The target is a helix-turn-helix domain-containing protein from Streptomyces.

Target sequence: MPRQPSPISAAASAELRELAGAMRDLKDRAGLTFSTLHERVHYSTAALSGAVSGKKLPTWEVTWAFIHGCDPGAEEPVWKARWLAAEEGERRRTEADAT

Starting nanobody, numbered sequentially along its chain: DVQLVESGGGLVQPGGSLRLSCAASGFTRSIKRAGWFRQAPGKEREFIGAILLSPGFPFYAVSVKGRFTISRDNSKNTLYLQMNSLRPEDTAVYYCAAEEPKPDGTPYSFYWGQGTLVTVSS

Predicted starting complex, target first:
Amino acid sequence: MPRQPSPISAAASAELRELAGAMRDLKDRAGLTFSTLHERVHYSTAALSGAVSGKKLPTWEVTWAFIHGCDPGAEEPVWKARWLAAEEGERRRTEADAT
Amino acid sequence: DVQLVESGGGLVQPGGSLRLSCAASGFTRSIKRAGWFRQAPGKEREFIGAILLSPGFPFYAVSVKGRFTISRDNSKNTLYLQMNSLRPEDTAVYYCAAEEPKPDGTPYSFYWGQGTLVTVSS
């Protein structure tokens, strides 16, 4: 059984996987590790790593802190739209699983 | 080239309705998401709502949920915003926006229209 975190959860909706991937790309293009990102924002490295795991949707607050910490010029409404798309994708996936 | 052209803005009374249109052209691939943003004077641009083209599901910001409806006409490559129960705080320039996926899955191209003014006033 892997003790290694999966890169992005395969069970997540397409929208959550896309959000997580875009956030990881932003961090990587900024040349940051989770440790150096932690120094910029008030979230633990575990919370930041979890935010891009794709296992569940992070809060908007964590998501925006992550994004803005990676790119201070990021356009908040564009990223909010992407987060809301992921929220809707997760809602639909969860409802489908329940039925 | 890619163009988004908004129309349908104007002056409307509080409680009234207005329908905005956004004509899209020049896209070489299916649009992934298309939607509406607005910017009131002195404020930052605010997301209103969008439609995910696969599987074709709309979603909205809390401030407009239940009052605004997004729809599309794929045969005309046109996105609509139906605005009902308008309030003075809905006064803003309304922008159409779209995301076009890249073939290799790298970062999406994001496009804006020029905007159309909606004024809600007595």
């Amino acid at each position: 059984m892997p003790r290694q975190p999966s890169p992005i959860s395969a069970a997540a909706s397409a929208e959550l996987r896309e959000l997580a991937g875009a956030m990881r790309d932003l961090k990587d293009r900024a040349g940051l590790t989770f440790s150096t990102l932690h120094e910029r924002v008030h979230y633990s490295t575990a919370a930041l790593s979890g935010a891009v795991s794709g296992k569940k949707l992070p809060t908007w607050e964590v998501t925006w802190a992550f994004i803005h910490g990676c790119d201070p010029g990021a356009e908040e409404p564009v990223w909010k739209a992407r987060w809301l798309a992921a929220e809707e994708g997760e809602r639909r996936r969860t409802e489908a699983d329940a039925t | 080239d890619v163009q988004l052209v908004e129309s349908g803005g104007g002056l409307v009374q509080p409680g009234g309705s207005l329908r905005l249109s956004c004509a899209a052209s020049g896209f070489t691939r299916s649009i992934k998401r298309a939607g509406w943003f607005r910017q009131a004077p002195g404020k930052e641009r605010e997301f209103i709502g969008a439609i995910l083209l696969s599987p074709g599901f709309p979603f909205y910001a809390v401030s407009v949920k239940g009052r605004f409806t997004i729809s599309r006409d794929n045969s005309k490559n046109t996105l609509y915003l139906q605005m009902n129960s308008l309030r003075p705080e809905d006064t803003a320039v309304y922008y159409c926006a779209a995301e076009e996926p890249k073939p290799d899955g790298t970062p999406y191209s994001f496009y804006w229209g020029q905007g159309t003014l909606v004024t809600v006033s007595s």

All structures and binding effects here are model predictions, not laboratory measurements.

## Variant 1: K32A, R33K, F59H

Against the starting nanobody, the first reference, K32A, R33K and F59H together are predicted to be strongly deleterious. In the reference, K32 and R33 of CDR1 form salt bridges with target E18, while F59 of CDR2 packs against target L84, A85 and E88. The variant cannot be placed reliably on the target. Losing a positive charge and shrinking a hydrophobic ring may both contribute.

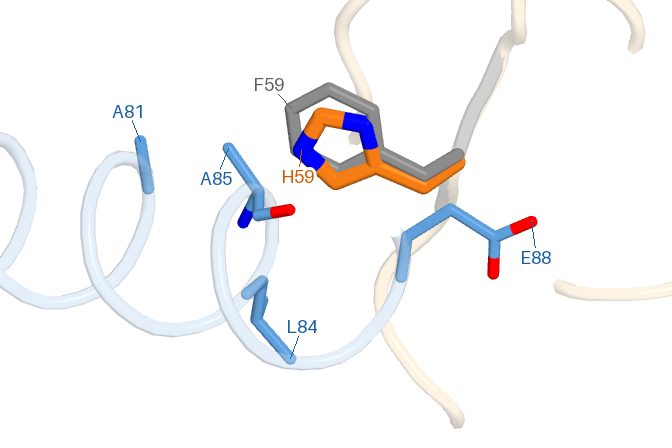
F59H overlaid on the reference pose near target A81, L84, A85 and E88, with the old side chain gray, the new one orange and target residues blue. These views use one predicted model apiece and draw its polar contacts as dashes; the text follows the consensus of the predictions, so the two can differ.

## Variant 2: P55D, F57Q, F110V

Combining P55D, F57Q and F110V is predicted to be deleterious. The nanobody's F57 lies against target R92, which P55 only grazes, and F110 in CDR3 covers target V78. The new pose is uncertain, but replacing both aromatic rings plausibly costs packing surface.

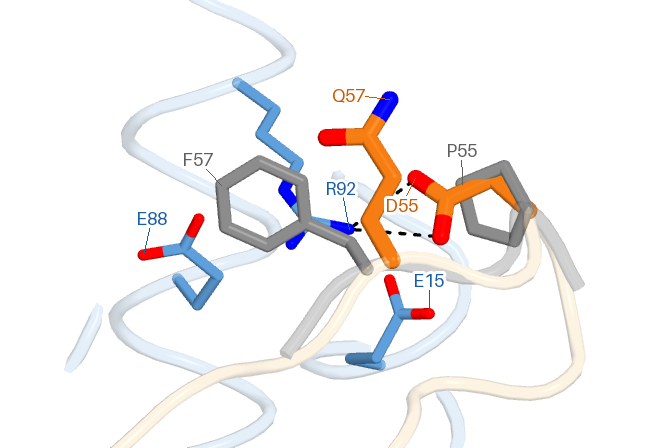
F57Q and P55D with target E15, E88 and R92.

## Variant 3: R33T, F57R, P107S

The prediction for R33T with F57R and P107S is strongly deleterious. Threonine cannot reproduce the salt bridge from R33 to target E18, and arginine at 57 would bring a positive charge toward target R92. Nanobody P107 only brushes target R29. With no dependable pose for the variant, these remain possible causes.

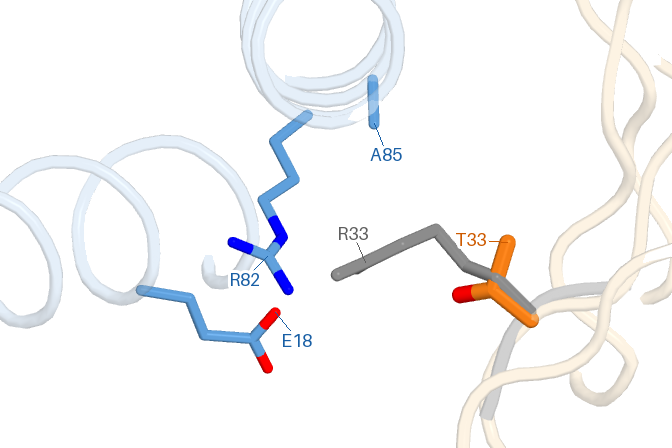
R33T on the reference pose, with target E18, R82 and A85.

## Variant 4: K32N, F59K, E99Y

K32N, F59K and E99Y are also predicted to be strongly deleterious as a set. They remove the charges that pair nanobody K32 with target E18 and nanobody E99 with target R82, and put lysine where F59 covers the nonpolar target residues L84 and A85. No clear binding mode emerges, and the effects cannot be separated.

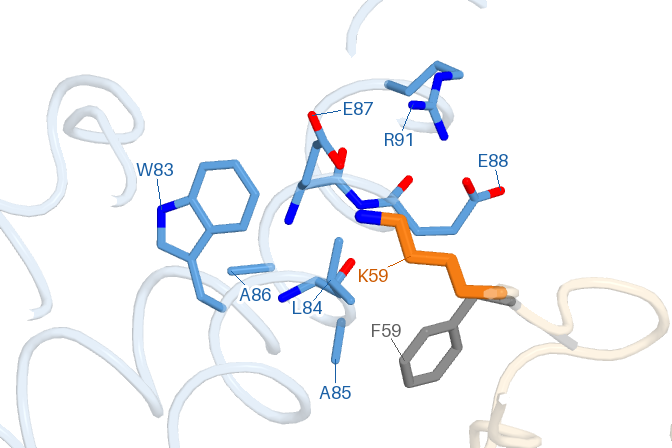
F59K on the reference pose, near target L84, A85 and E88.

## Variant 5: F110D

On its own, F110D is predicted to be deleterious. The reference phenylalanine makes a hydrophobic contact with target V78. Although the variant's placement is unresolved, a short, charged aspartate is probably a poor partner for valine, which offers nothing to replace the water around a carboxylate.

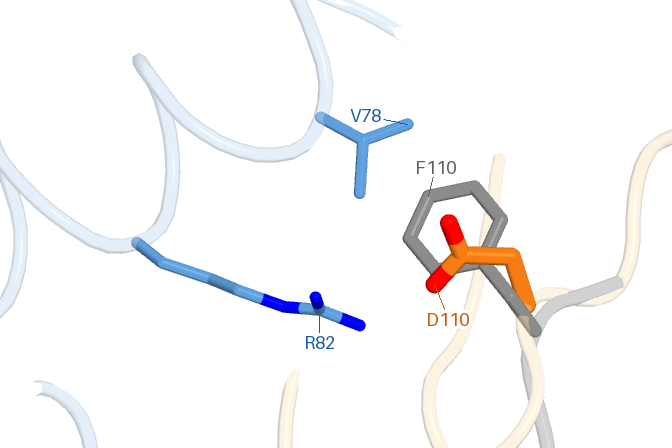
F110D on the reference pose, with target V78 and R82.

## Variant 6: L52R, P101Y, T106S

Together, L52R, P101Y and T106S are predicted to be beneficial. In CDR2, L52 simply rests against target E15; arginine keeps that contact and adds salt bridges to target E15 and E18. In CDR3, positions 101 and 106 go from no lasting contact to light touches on target E18 and D25, respectively. Nanobody P107 also settles against D25, while Y108 loses its hydrogen bond to E18.

Charge pairing by R52 is the most plausible source of the gain, though the mutation is not tested alone. All three mutations carry forward in the new reference.

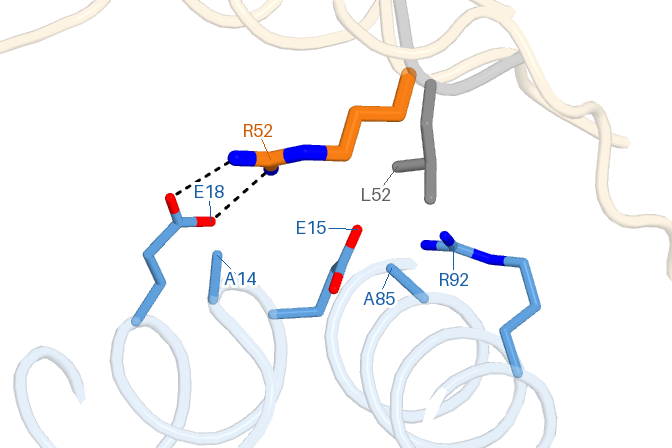
L52R with target A14, E15, E18, A85 and R92.

## Variant 7: F57R

F57R alone is predicted to be strongly deleterious. It replaces a ring that packs against target R92 with a side chain of the same charge as R92. The model finds no convincing pose, so lost packing and repulsion are inferred explanations. Arginine's value evidently depends on what it faces.

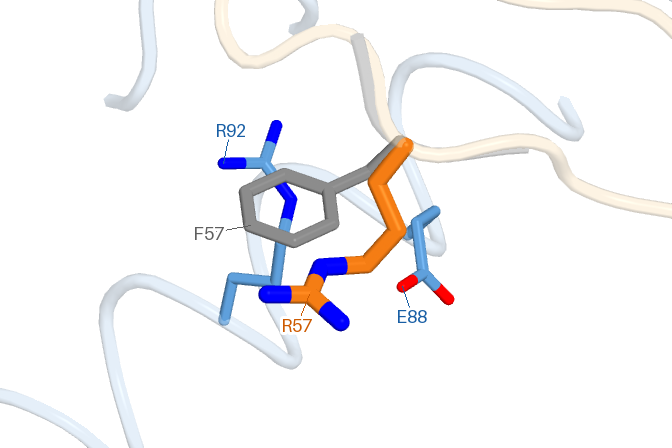
F57R on the reference pose, with target E88 and R92.

## Variant 8: T28I, P55S, F57R

Adding T28I, P55S and F57R to the reference gives a strongly deleterious prediction. Neither T28 nor P55 holds a steady contact with the target, and the variant has no reliable pose. Losing the ring against target R92 could be enough, since F57R does similar damage alone.

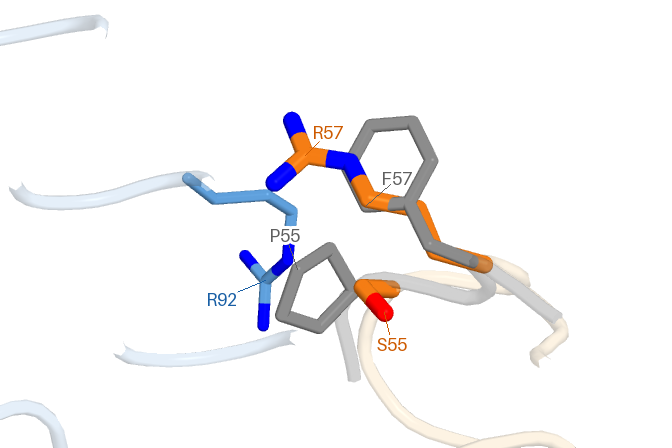
F57R and P55S on the reference pose, with target R92.

## Variant 9: E99D

E99D is predicted to be neutral. The shorter aspartate keeps the salt bridge to target R82 and also packs against it. Elsewhere, nanobody Y108 gains contact with target A22 and R33 no longer sits close to the like-charged R82, but K32 loses its salt bridge to target E18 and F37 its contact with target V78. These shifts may cancel out, and the reference keeps E99.

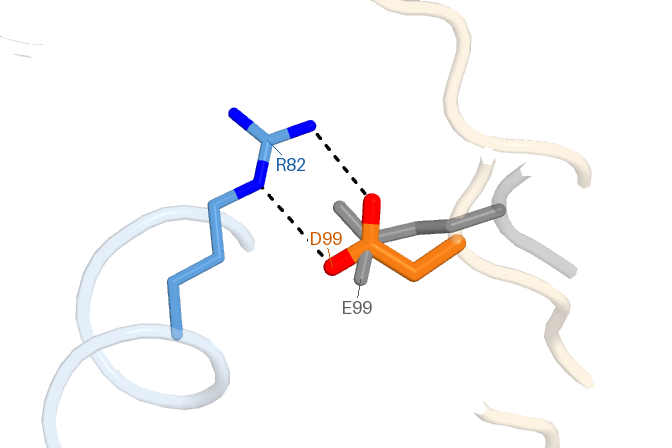
E99D with target R82.

## Variant 10: S109V

A neutral effect is predicted for S109V. Neither serine nor valine at this CDR3 position makes a persistent contact with the target, which fits the lack of change. The mutation is not retained.

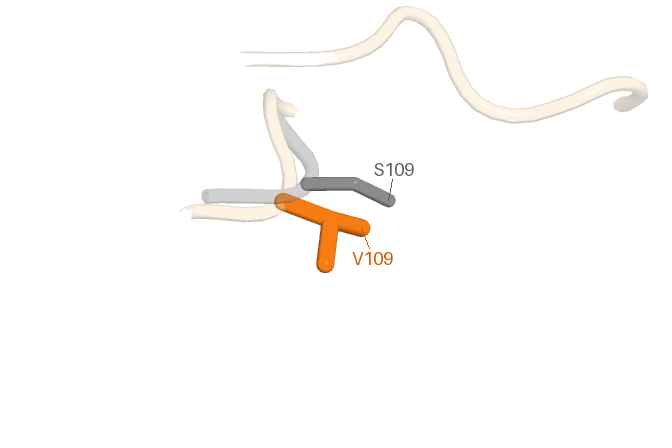
S109V, with no target residue close enough to be drawn.

## Variant 11: A34M, P55S, Y108S

The combination of A34M, P55S and Y108S is predicted to be strongly beneficial. Positions 34 and 55 have no steady target contact before or after, and serine at 108 gives up the tyrosine's glancing contacts with target E18 and R82. Nanobody P107 gains packing against target A22, and R33 is no longer close to the positive charge of target R82.

These modest changes do not readily explain so large a gain. The loops may sit more comfortably, but no single mutation can take the credit. This variant becomes the reference.

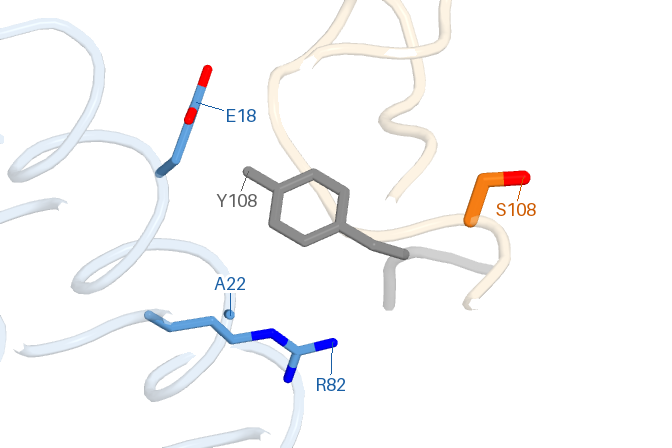
Y108S with target E18, A22 and R82.

## Variant 12: E99D

In the updated reference, E99D is predicted to be strongly deleterious. Here E99 both packs against target R82 and forms a salt bridge with it, whereas the aspartate variant yields no trustworthy pose. The same mutation is neutral in variant 9, so the altered loops may be less able to accommodate a shorter side chain. Even a conservative mutation needs rechecking when its background changes.

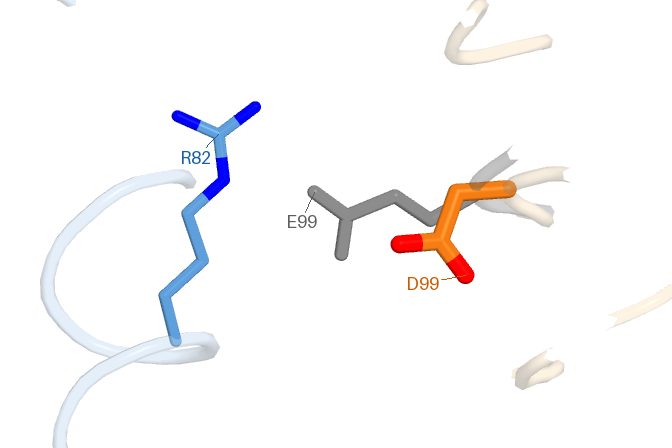
E99D on the reference pose, with target R82.

## Variant 13: R33I, F57R, P107G

R33I, F57R and P107G are jointly predicted to be strongly deleterious. In the reference, R33 pairs with target E18 and lies against target A85, F57 meets target R92, and P107 rests on target A22. The new contacts cannot be established. F57R is already suspect, while isoleucine removes a charge and glycine may loosen CDR3.

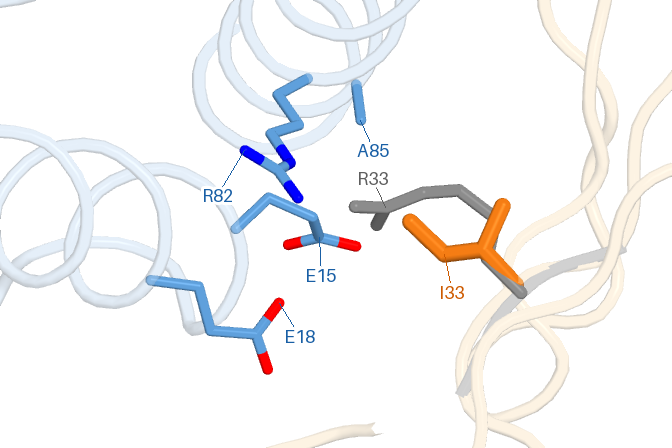
R33I on the reference pose, with target E15, E18, R82 and A85.

## Variant 14: F57R, Y101G, P107S

For F57R with Y101G and P107S, the predicted effect is strongly deleterious. The original rings pack against target R92, E18 and A22, respectively, and without them the model cannot settle on a pose. Because F57R is present, the result says little about what positions 101 and 107 need.

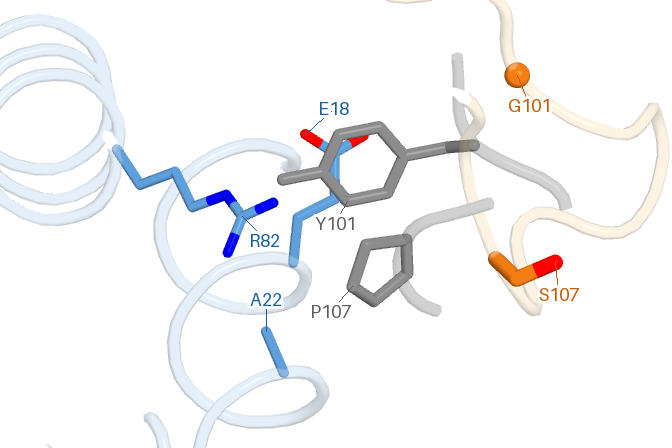
P107S and Y101G on the reference pose, with target E18, A22 and R82.

## Variant 15: R33T

By itself, R33T is predicted to be strongly deleterious. Arginine supplies both a charge for target E18 and a long side chain that lies against target A85. Threonine is short and uncharged, which probably explains why no well-defined complex emerges.

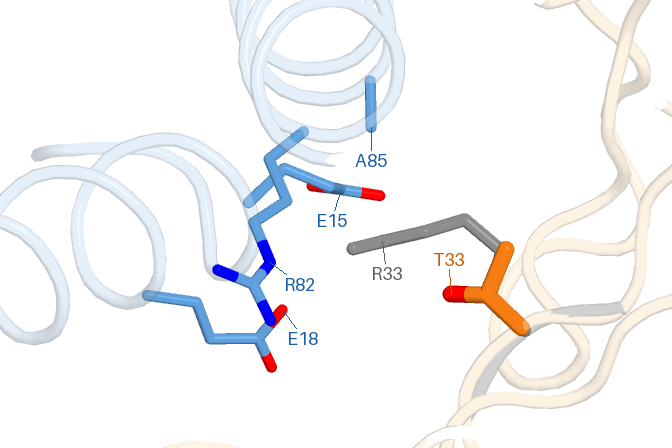
R33T on the reference pose, with target E15, E18, R82 and A85.

## Variant 16: R52K

R52K is predicted to be strongly deleterious. The reference arginine forms salt bridges with both target E15 and E18, while the lysine variant cannot be positioned with confidence. Positive charge alone seems insufficient: arginine's broad guanidinium group may span the glutamates in a way that lysine's single amino group cannot.

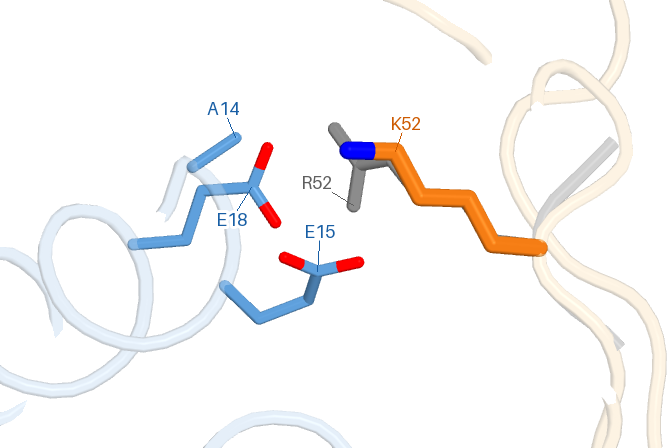
R52K on the reference pose, with target A14, E15 and E18.

## Variant 17: F59R, E99G, F110I

A strongly deleterious effect is predicted for F59R, E99G and F110I together. They remove the ring over target L84, A85 and E88, the acidic partner of target R82, and the ring on target V78. Any of these losses could matter, and the uncertain pose does not distinguish among them.

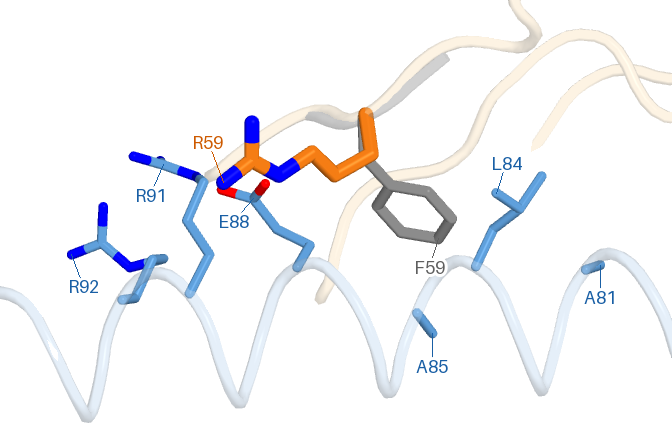
F59R on the reference pose, near target L84, A85, E88 and R91.

## Variant 18: F57W, F59W, G105K

Introducing F57W, F59W and G105K is predicted to be strongly deleterious. The reference phenylalanines lie along the target helix from L84 to R92, and G105 just skims target E18. No reliable pose is found for the variant. Tryptophan may be too bulky despite being aromatic, or replacing glycine may distort CDR3.

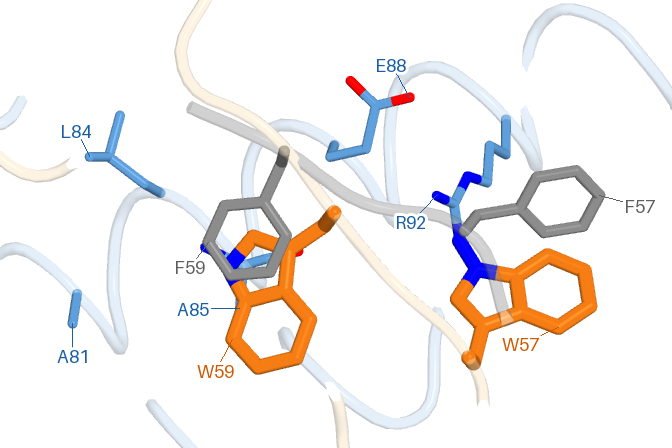
F59W and F57W on the reference pose, with target A81, L84, A85, E88 and R92.

## Variant 19: Y101D

Y101D is predicted to be beneficial. Tyrosine packs against target E18, whereas aspartate makes no steady target contact, so the contacts at this position do not explain the gain. The ring appears dispensable in this background, and the variant becomes the reference.

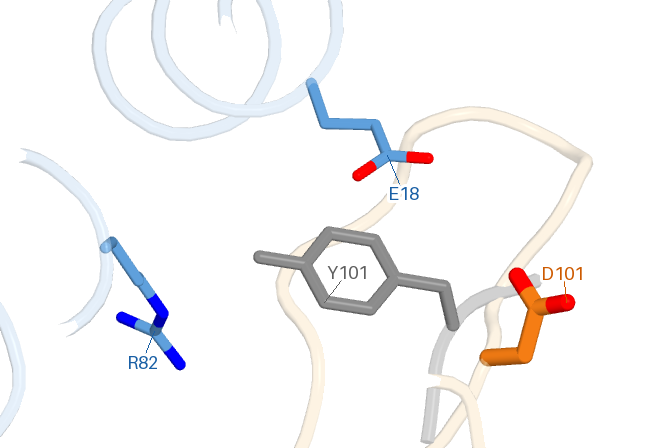
Y101D with target E18 and R82.

## The resulting design

Variant 19 is the best design overall and is predicted to be a large improvement on the start. It carries A34M, L52R, P55S, P101D, T106S and Y108S, and its interface is modelled with confidence.

Final sequence: DVQLVESGGGLVQPGGSLRLSCAASGFTRSIKRMGWFRQAPGKEREFIGAIRLSSGFPFYAVSVKGRFTISRDNSKNTLYLQMNSLRPEDTAVYYCAAEEDKPDGSPSSFYWGQGTLVTVSS

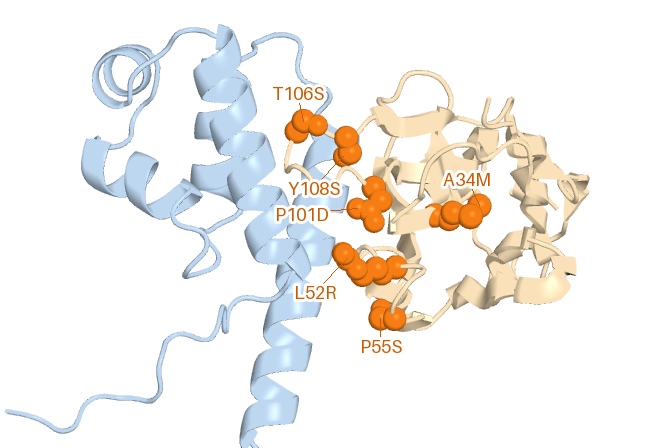
The whole final complex, with the target pale blue, the nanobody pale orange and side chains that differ from the start as orange spheres.

## What the predictions favor

The predictions favor positive side chains facing target E15 and E18. Nanobody R52 bridges both glutamates, while R33 and K32 pair with E18. Opposite target R82, they favor an acid at 99, with glutamate safer than aspartate. In the final model, nanobody S108 also hydrogen-bonds to R82.

Along the target helix from P77 to R92, they favor aromatic packing: F110 on target V78, F59 on target L84, A85 and E88, and F57 on target R92. Framework residues F37, F47 and W112 extend this surface, though none is tested by mutation, and K32 and F59 are changed only alongside other positions.

The clearest changes to avoid, each predicted to be deleterious alone, are threonine at 33, lysine at 52, arginine at 57 and aspartate at 110, along with aspartate at 99 in the later background. The predicted gains all come with the aromatic contacts and existing salt bridges preserved, in variants that add arginine opposite the target's glutamates or alter loop residues around that core.